A site that mixes exposed aromatic rings and leucines with acidic and basic side chains poses a chemical problem: a binder has to cover the greasy surface while accommodating charges of both signs. Here that site lies on a SET domain-containing protein from Actinomycetes, and the binder is a helical miniprotein of 79 residues.

Target sequence: MIPAPDPDCWLHPDVVVGHSPIAGRGLFARAAIPAGTVVSRLGGRLVSTEVLRATLAAADRYVDTIAVDADRHLILPPRRPNGYGNHSCDPNLWWVGPYALAARRPIAVGEEVTNDYATSTGEPDFALACRCGAAGCRGRVTGDDWRLPDLRERYGEHWVPALLARIRAEPG

Starting binder: RRVDDDEEFRELFREFKRRWKRLMRERGVEPGEFEDVYRRFAEEFVEEVAGGDEELARELRDAFVNSPLLFLQMRLSAR

Here is the predicted structure of the unmutated complex.
């Protein structure tokens, strides 16, 4: 049911890499972007968990990956600007399907473009000490955050399919 | 901040990974202690490499200590 990915990524032309107060480099809007606009579309190789782990074990660099469903993962091609998207607990992007992130609200000129990493990772022991600066910052983002009722309500269906399936299986 | 295309960071990434693999092999890490062990290891690596250079330490900390995506990659590769 989940379509094959494109081999390459796409990033909205008004989103650029810049210096981030959150962490290192990040993505920024150089023009206003309306709510609902697709901002980032990820592409690459779709691989099994076994192949992913072998790939990560052999890698001599950071490898951008996204879980797609229970046993499939997307490995992005190297050096794509899409990978500079930082985490925020008050993100302006969210998932629309397995490969795309869209503006969840209007994004102003100069605003950093962010997503909530909890919506794309369910890996046990994943943890981020978060410094996003949002008023409702969780302080710590983990691979179990998809279980949090407040996030389930906030993000609705806007999770990678791997997590959305788990959320639907555990309604509570 | 990602560890990516800078050749200097690539060499540091290889050394970081080599030392981490050795630590995992010799000490082992229980799932519940992975974050603490990883963070301490990464901080020590940064301090050793930076050698007192505060600007370099800041850059390395962003890349190795405060990178949740690198943390996830190292966690997944440990399985």

All structures and outcomes here are computed predictions, untested by experiment. Each design makes one edit to the working design, meaning the best binder so far, and is compared with it.

Problem: Binder F13, in helix 1, rests against target D60 and R61. Is F13->R worth synthesizing if my goal is tighter binding?

Solution: No, it is predicted to bind worse, so F13 stays. The design has no reliable modelled pose, but a flexible cation is plausibly a poor substitute for a flat ring beside the target's positive R61.

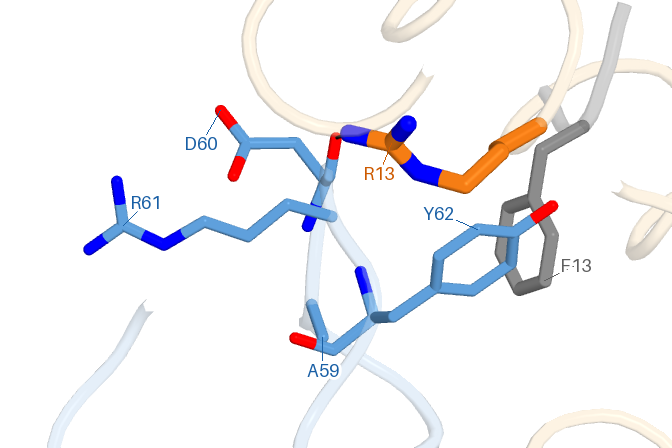
F13->R beside target A59, D60, R61 and Y62, with the old side chain gray, the new one orange and the target residues blue. Here and below, any dashes link polar atoms that lie close in one sampled model; the description keeps to bonds found in a majority of the models.

Problem: If F13->Y, which adds a hydroxyl to that same ring against target D60 and R61, were the only difference, would binding remain the same?

Solution: Yes, predicted binding is about the same, and the edit is not kept. The tyrosine holds both contacts and also reaches target Y62, while binder D62 and N66 pick up contacts elsewhere. The shared ring probably does the useful work.

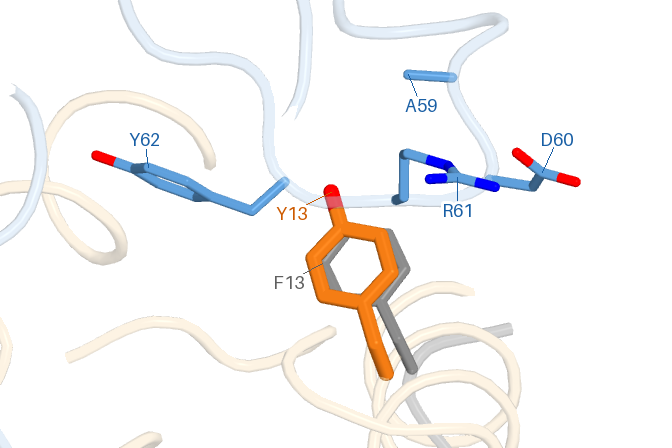
F13->Y beside target A59, D60, R61 and Y62.

Problem: Binder K21, in helix 1, only grazes target A57. In what direction, if any, would K21->R move binding?

Solution: Predicted binding stays put, and K21 remains. The arginine hydrogen bonds to the backbone of target A57, but such a bond at the rim may do little more than replace one with water.

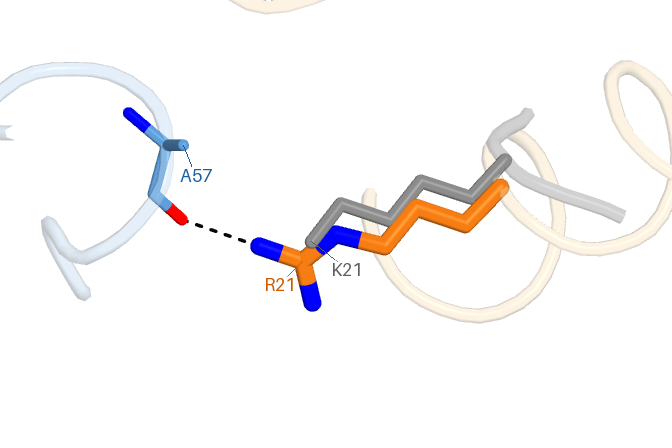
K21->R near target A57.

Problem: Binder G32, in a loop, brushes target D125. Please excuse the basic question, but what does G32->D do to affinity?

Solution: It leaves predicted affinity about where it is, so G32 stays. The aspartate makes no lasting contact with the target, and a new one between binder V3 and target Y62 brings no evident benefit.

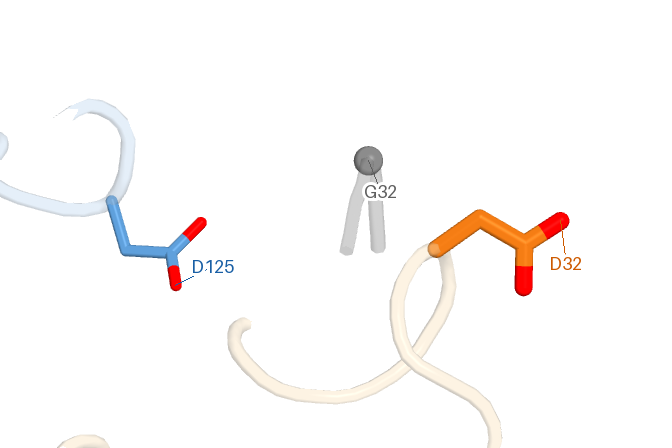
G32->D near target D125.

Problem: Binder S67, in the loop before helix 4, has no consistent partner on the target. Is S67->H worth making for tighter binding?

Solution: Yes, likely so: predicted binding improves, and H67 joins the working design. The histidine lies against target Y62, probably because its ring reaches a surface that serine is too short to cover. The gain comes even though binder R2 loses its salt bridge to target D64, and binder F71 its contacts with target D125 and F126.

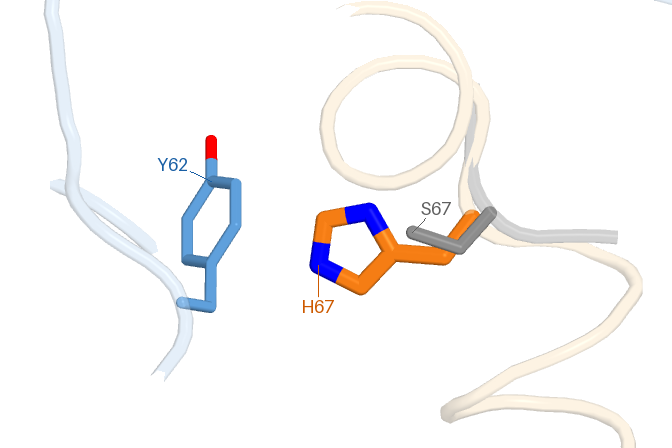
S67->H beside target Y62.

Problem: Binder L69, in helix 4, sits against target Y62 and Y117. With L69->R as the only difference, would binding remain the same?

Solution: Yes, it is predicted to remain about the same, and the working design is unchanged. The arginine keeps both contacts and adds a salt bridge to target D64, with hydrogen bonds to target Y117 and the backbone of G83 and G85. The cost of stripping water from its charge may offset these bonds in this design.

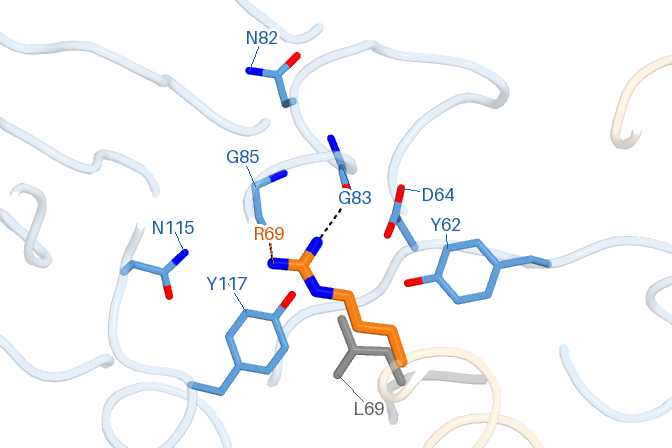
L69->R among target residues including Y62, D64, G83, G85 and Y117.

Problem: With H67 in place, binder F13 touches target Y62 as well as D60 and R61. Which way, if any, would F13->R move binding now?

Solution: Sharply downward in the prediction, so F13 is retained. No trustworthy pose emerges to inspect. The likely cause is again the loss of the ring, perhaps compounded by repulsion from target R61.

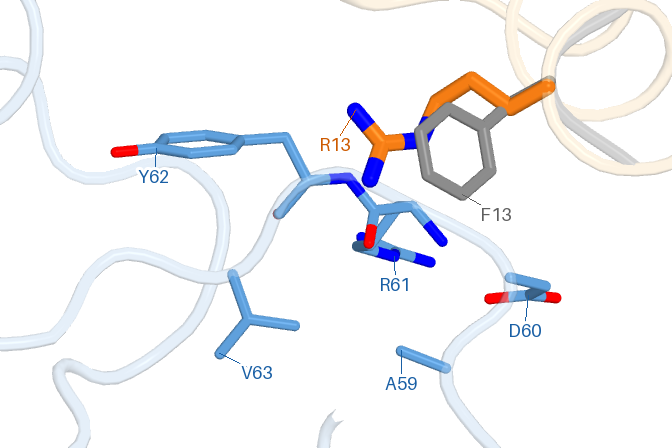
F13->R laid onto the earlier design's pose, with target A59, D60, R61, Y62 and V63.

Problem: Binder D4, in the opening loop, hydrogen bonds to target Y84. What does D4->M do to affinity?

Solution: It leaves modelled affinity essentially alone and is dropped. The methionine finds no steady partner. Binder D6 gains a salt bridge to target R61, while binder Q73 loses its bond to that residue's backbone, so the changes may roughly cancel.

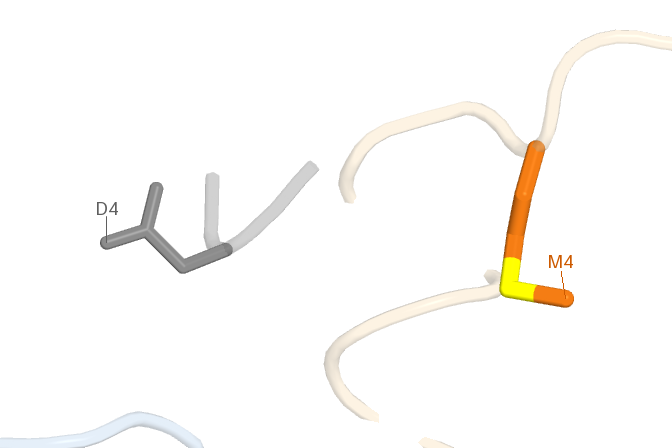
D4->M, with the old binder laid onto the new pose and no target residue close enough to draw.

Problem: Binder L76, in helix 4, leans on target L56 and E123. Would L76->R be worth synthesizing to tighten binding?

Solution: Probably not; predicted binding looks unchanged, and L76 stays. The arginine still touches target L56 and forms a salt bridge with E123, and binder R79 no longer sits near the like charge of target R53. Arginine's hydrocarbon stem seems to stand in for leucine, with the ion pair adding little.

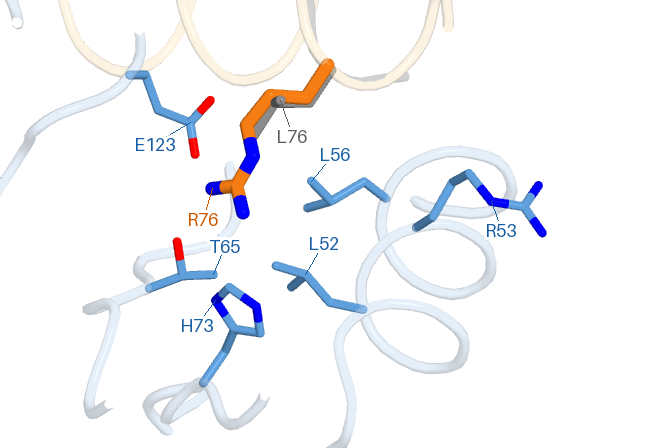
L76->R among target residues including L52, R53, L56 and E123.

Problem: Binder L70, also in helix 4, contacts target Y62. If L70->D were the sole change, would binding hold steady?

Solution: No, it is predicted to fall steeply, and L70 is kept. The design cannot be placed on the target with confidence. Aspartate probably removes greasy cover from target Y62 and puts a charge where water cannot easily stabilize it.

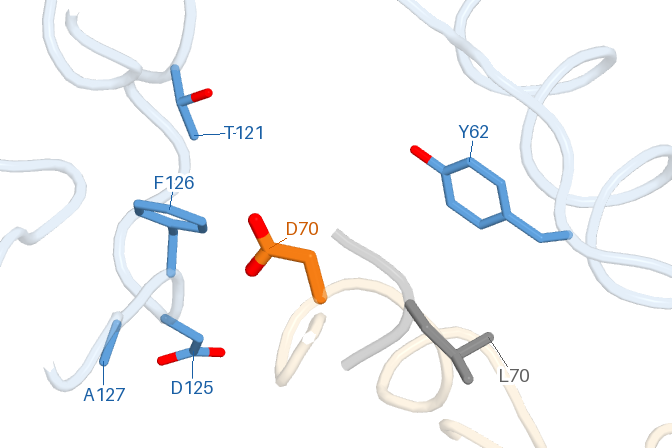
L70->D laid onto the earlier design's pose, with target Y62, T121, D125, F126 and A127.

Problem: Binder D5, in the opening loop, lies against target R79. In what direction, if any, would D5->E shift binding?

Solution: In neither, by the prediction, so D5 remains. The longer glutamate only skims target R79, while binder F71 regains target F126. A loop that is probably mobile seems to accept either acid.

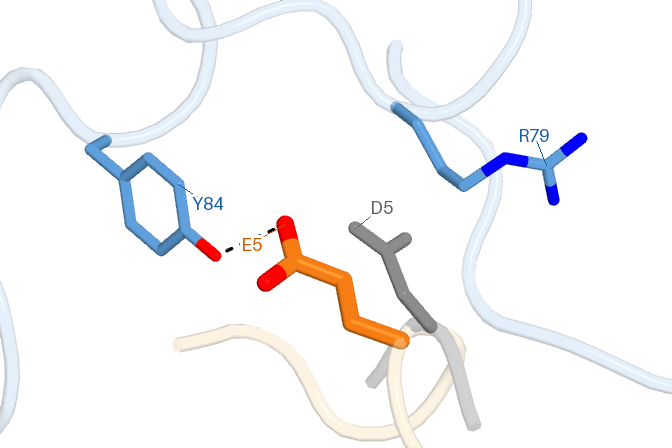
D5->E near target R79 and Y84.

Problem: The ring of binder F13 spans target D60, R61 and Y62. What does F13->V do to affinity?

Solution: It greatly reduces predicted affinity, and F13 stays. No dependable pose is found. Valine is hydrophobic but short, and less suited to helices. Taken with the arginine and tyrosine designs, this suggests that the position needs the reach and flat face of an aromatic ring.

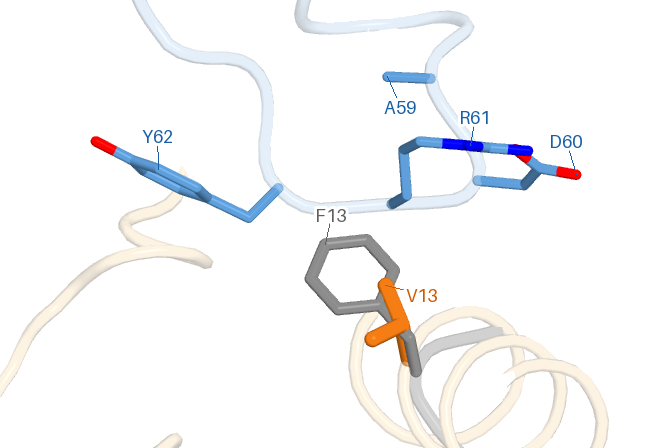
F13->V laid onto the earlier design's pose, with target A59, D60, R61 and Y62.

Problem: Binder F9, in helix 1, makes no stable contact with the target. Is F9->Y worth synthesizing if I want tighter binding?

Solution: Yes, it is predicted to bind better, and Y9 is carried forward with H67. The tyrosine settles against target R61, and binder F71 touches target F126 again. The hydroxyl may make the ring more comfortable at this polar edge.

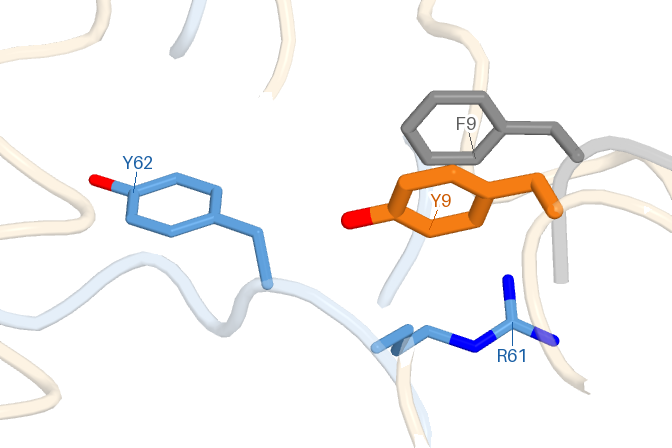
F9->Y beside target R61 and Y62.

Problem: Binder R2, in the opening loop, now has no regular target partner. If the charge reversal R2->E were the only difference, would binding remain the same?

Solution: Yes, computed binding is much the same, and R2 stays. The glutamate comes just within reach of target R25, probably too loosely for the opposite charges to matter. Binder P68 also gains a contact with target F126.

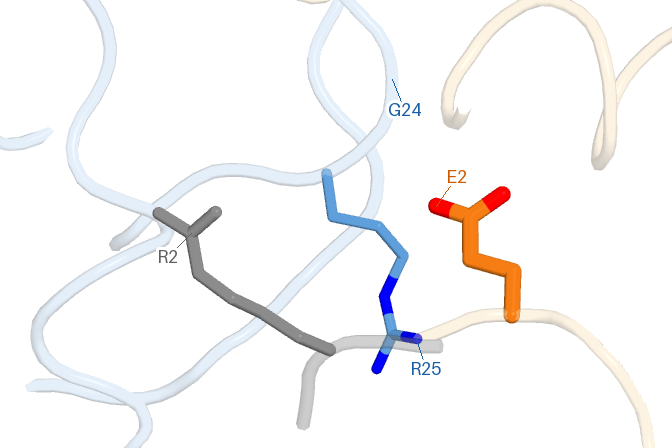
R2->E near target G24 and R25, with the old binder laid onto the new pose.

Problem: Binder L69 still rests on target Y62 and Y117. With Y9 in the working design, which way, if any, would L69->R move binding?

Solution: Upward in the prediction, and R69 joins Y9 and H67. The arginine keeps both tyrosine contacts and forms a salt bridge with target D64, while binder P68 meets target F126. A long stem with a charged tip plausibly suits rings flanked by an acid. Yet the same bridge forms without benefit in the design lacking Y9, and the contacts do not explain the difference.

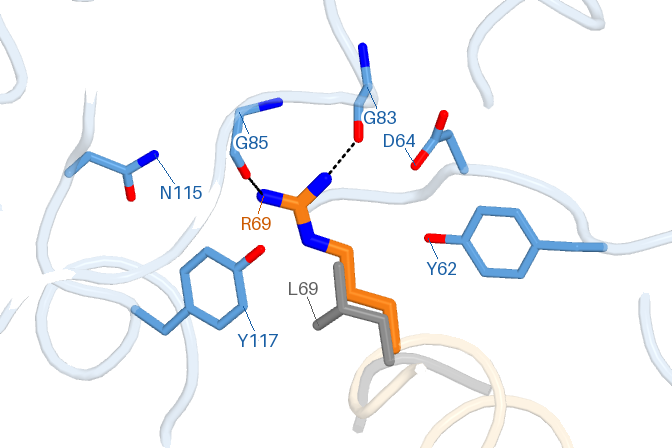
L69->R among target Y62, D64, G83, G85, N115 and Y117.

Problem: Binder N66, in the loop before helix 4, has no firm contact with the target. What does N66->D do to affinity?

Solution: It leaves expected affinity about the same, so N66 remains. The aspartate merely brushes target A23, whose methyl group offers a charge nothing to pair with.

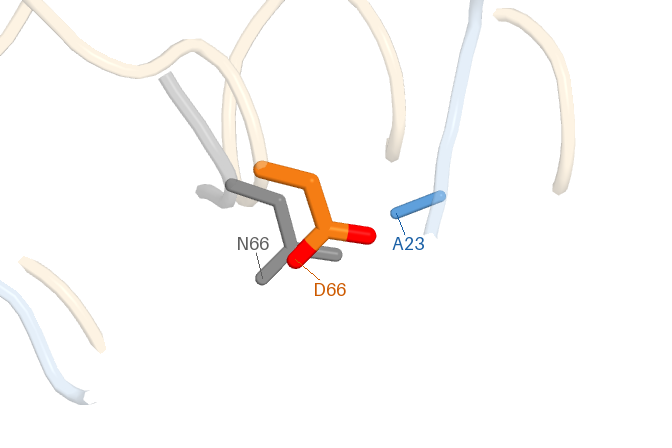
N66->D near target A23.

Problem: Binder R75, in helix 4, lies against target D125 and forms a salt bridge with it. Is R75->L worth making for tighter binding?

Solution: Yes, likely worth it: predicted binding improves, and L75 enters the working design. The leucine touches target D125 and F126. Binder F34 also reaches target D125, and binder R69 hydrogen bonds to target Y62, while binder D6 loses its salt bridge to target R61 and binder Y9 its bond to the backbone of target Y62. Covering the F126 ring may be worth more than an exposed ion pair.

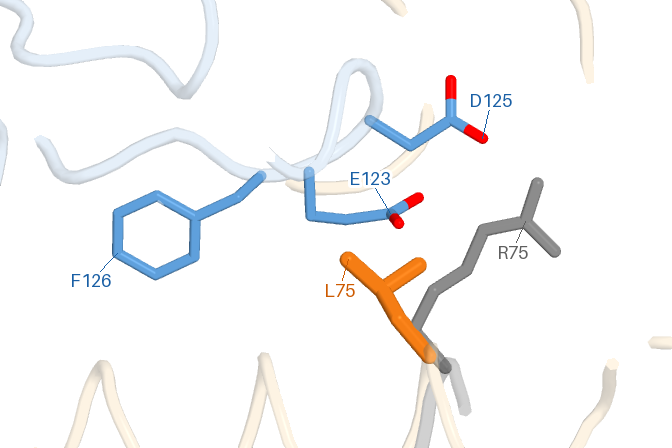
R75->L beside target E123, D125 and F126.

Problem: Binder F71, in helix 4, presses on target F126. If F71->A were the only difference, would binding remain the same?

Solution: No, it is predicted to decrease, and F71 stays. The alanine touches target L128 instead. Binder F34 shifts from target D125 to F126, binder E35 gains target L128 and the backbone of A129, and binder P68 loses target F126. This rearrangement apparently cannot make up for the missing ring.

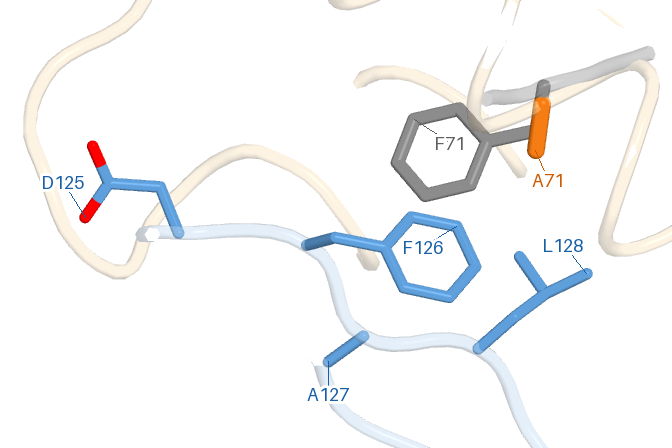
F71->A beside target D125, F126, A127 and L128.

The best design overall carries F9->Y + S67->H + L69->R + R75->L. It is predicted to bind far better than the starting binder, and its interface is modelled with confidence.

Final binder: RRVDDDEEYRELFREFKRRWKRLMRERGVEPGEFEDVYRRFAEEFVEEVAGGDEELARELRDAFVNHPRLFLQMLLSAR

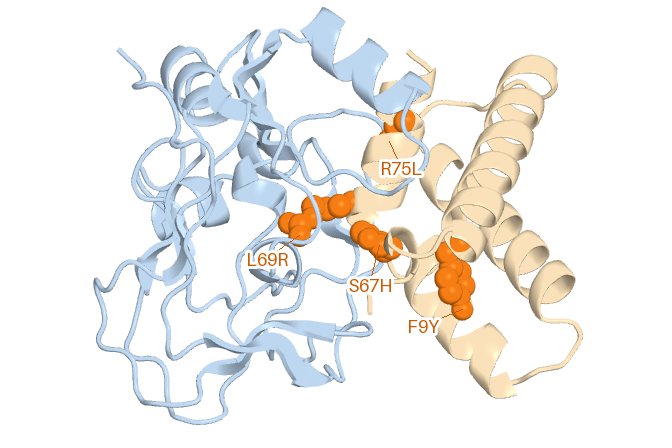
The whole final complex, with the target pale blue, the binder pale orange and the side chains that differ from the start as orange spheres.

The predictions favor a binder that covers two aromatic residues of the target, Y62 and F126. Along the target loop from D60 to Y62, they favor an aromatic ring at binder position 13, either phenylalanine or tyrosine, with tyrosine at 9, histidine at 67 and leucine at 70. Binder R69 spans target Y62 and Y117 and pairs with D64, although its advantage over leucine appears only with binder Y9 present. Around target F126, the preference is for nonpolar bulk, with phenylalanine at binder position 71 and leucine at 75.

Binder P68 and L72 complete that patch, binder R10 and R14 pair with target D60, and binder K17 and Q73 bond to the target's backbone, but none of these is tested by an edit.

The predictions argue against replacing the ring at binder position 13 with a short or charged side chain, putting an acid at 70, or trimming 71 to alanine. They also give little reward for the edits tried at peripheral binder positions 2, 4, 5, 21, 32 and 66, or for an added salt bridge at 76. On this target, predicted binding responds more consistently to close packing around the exposed rings than to extra polar bonds.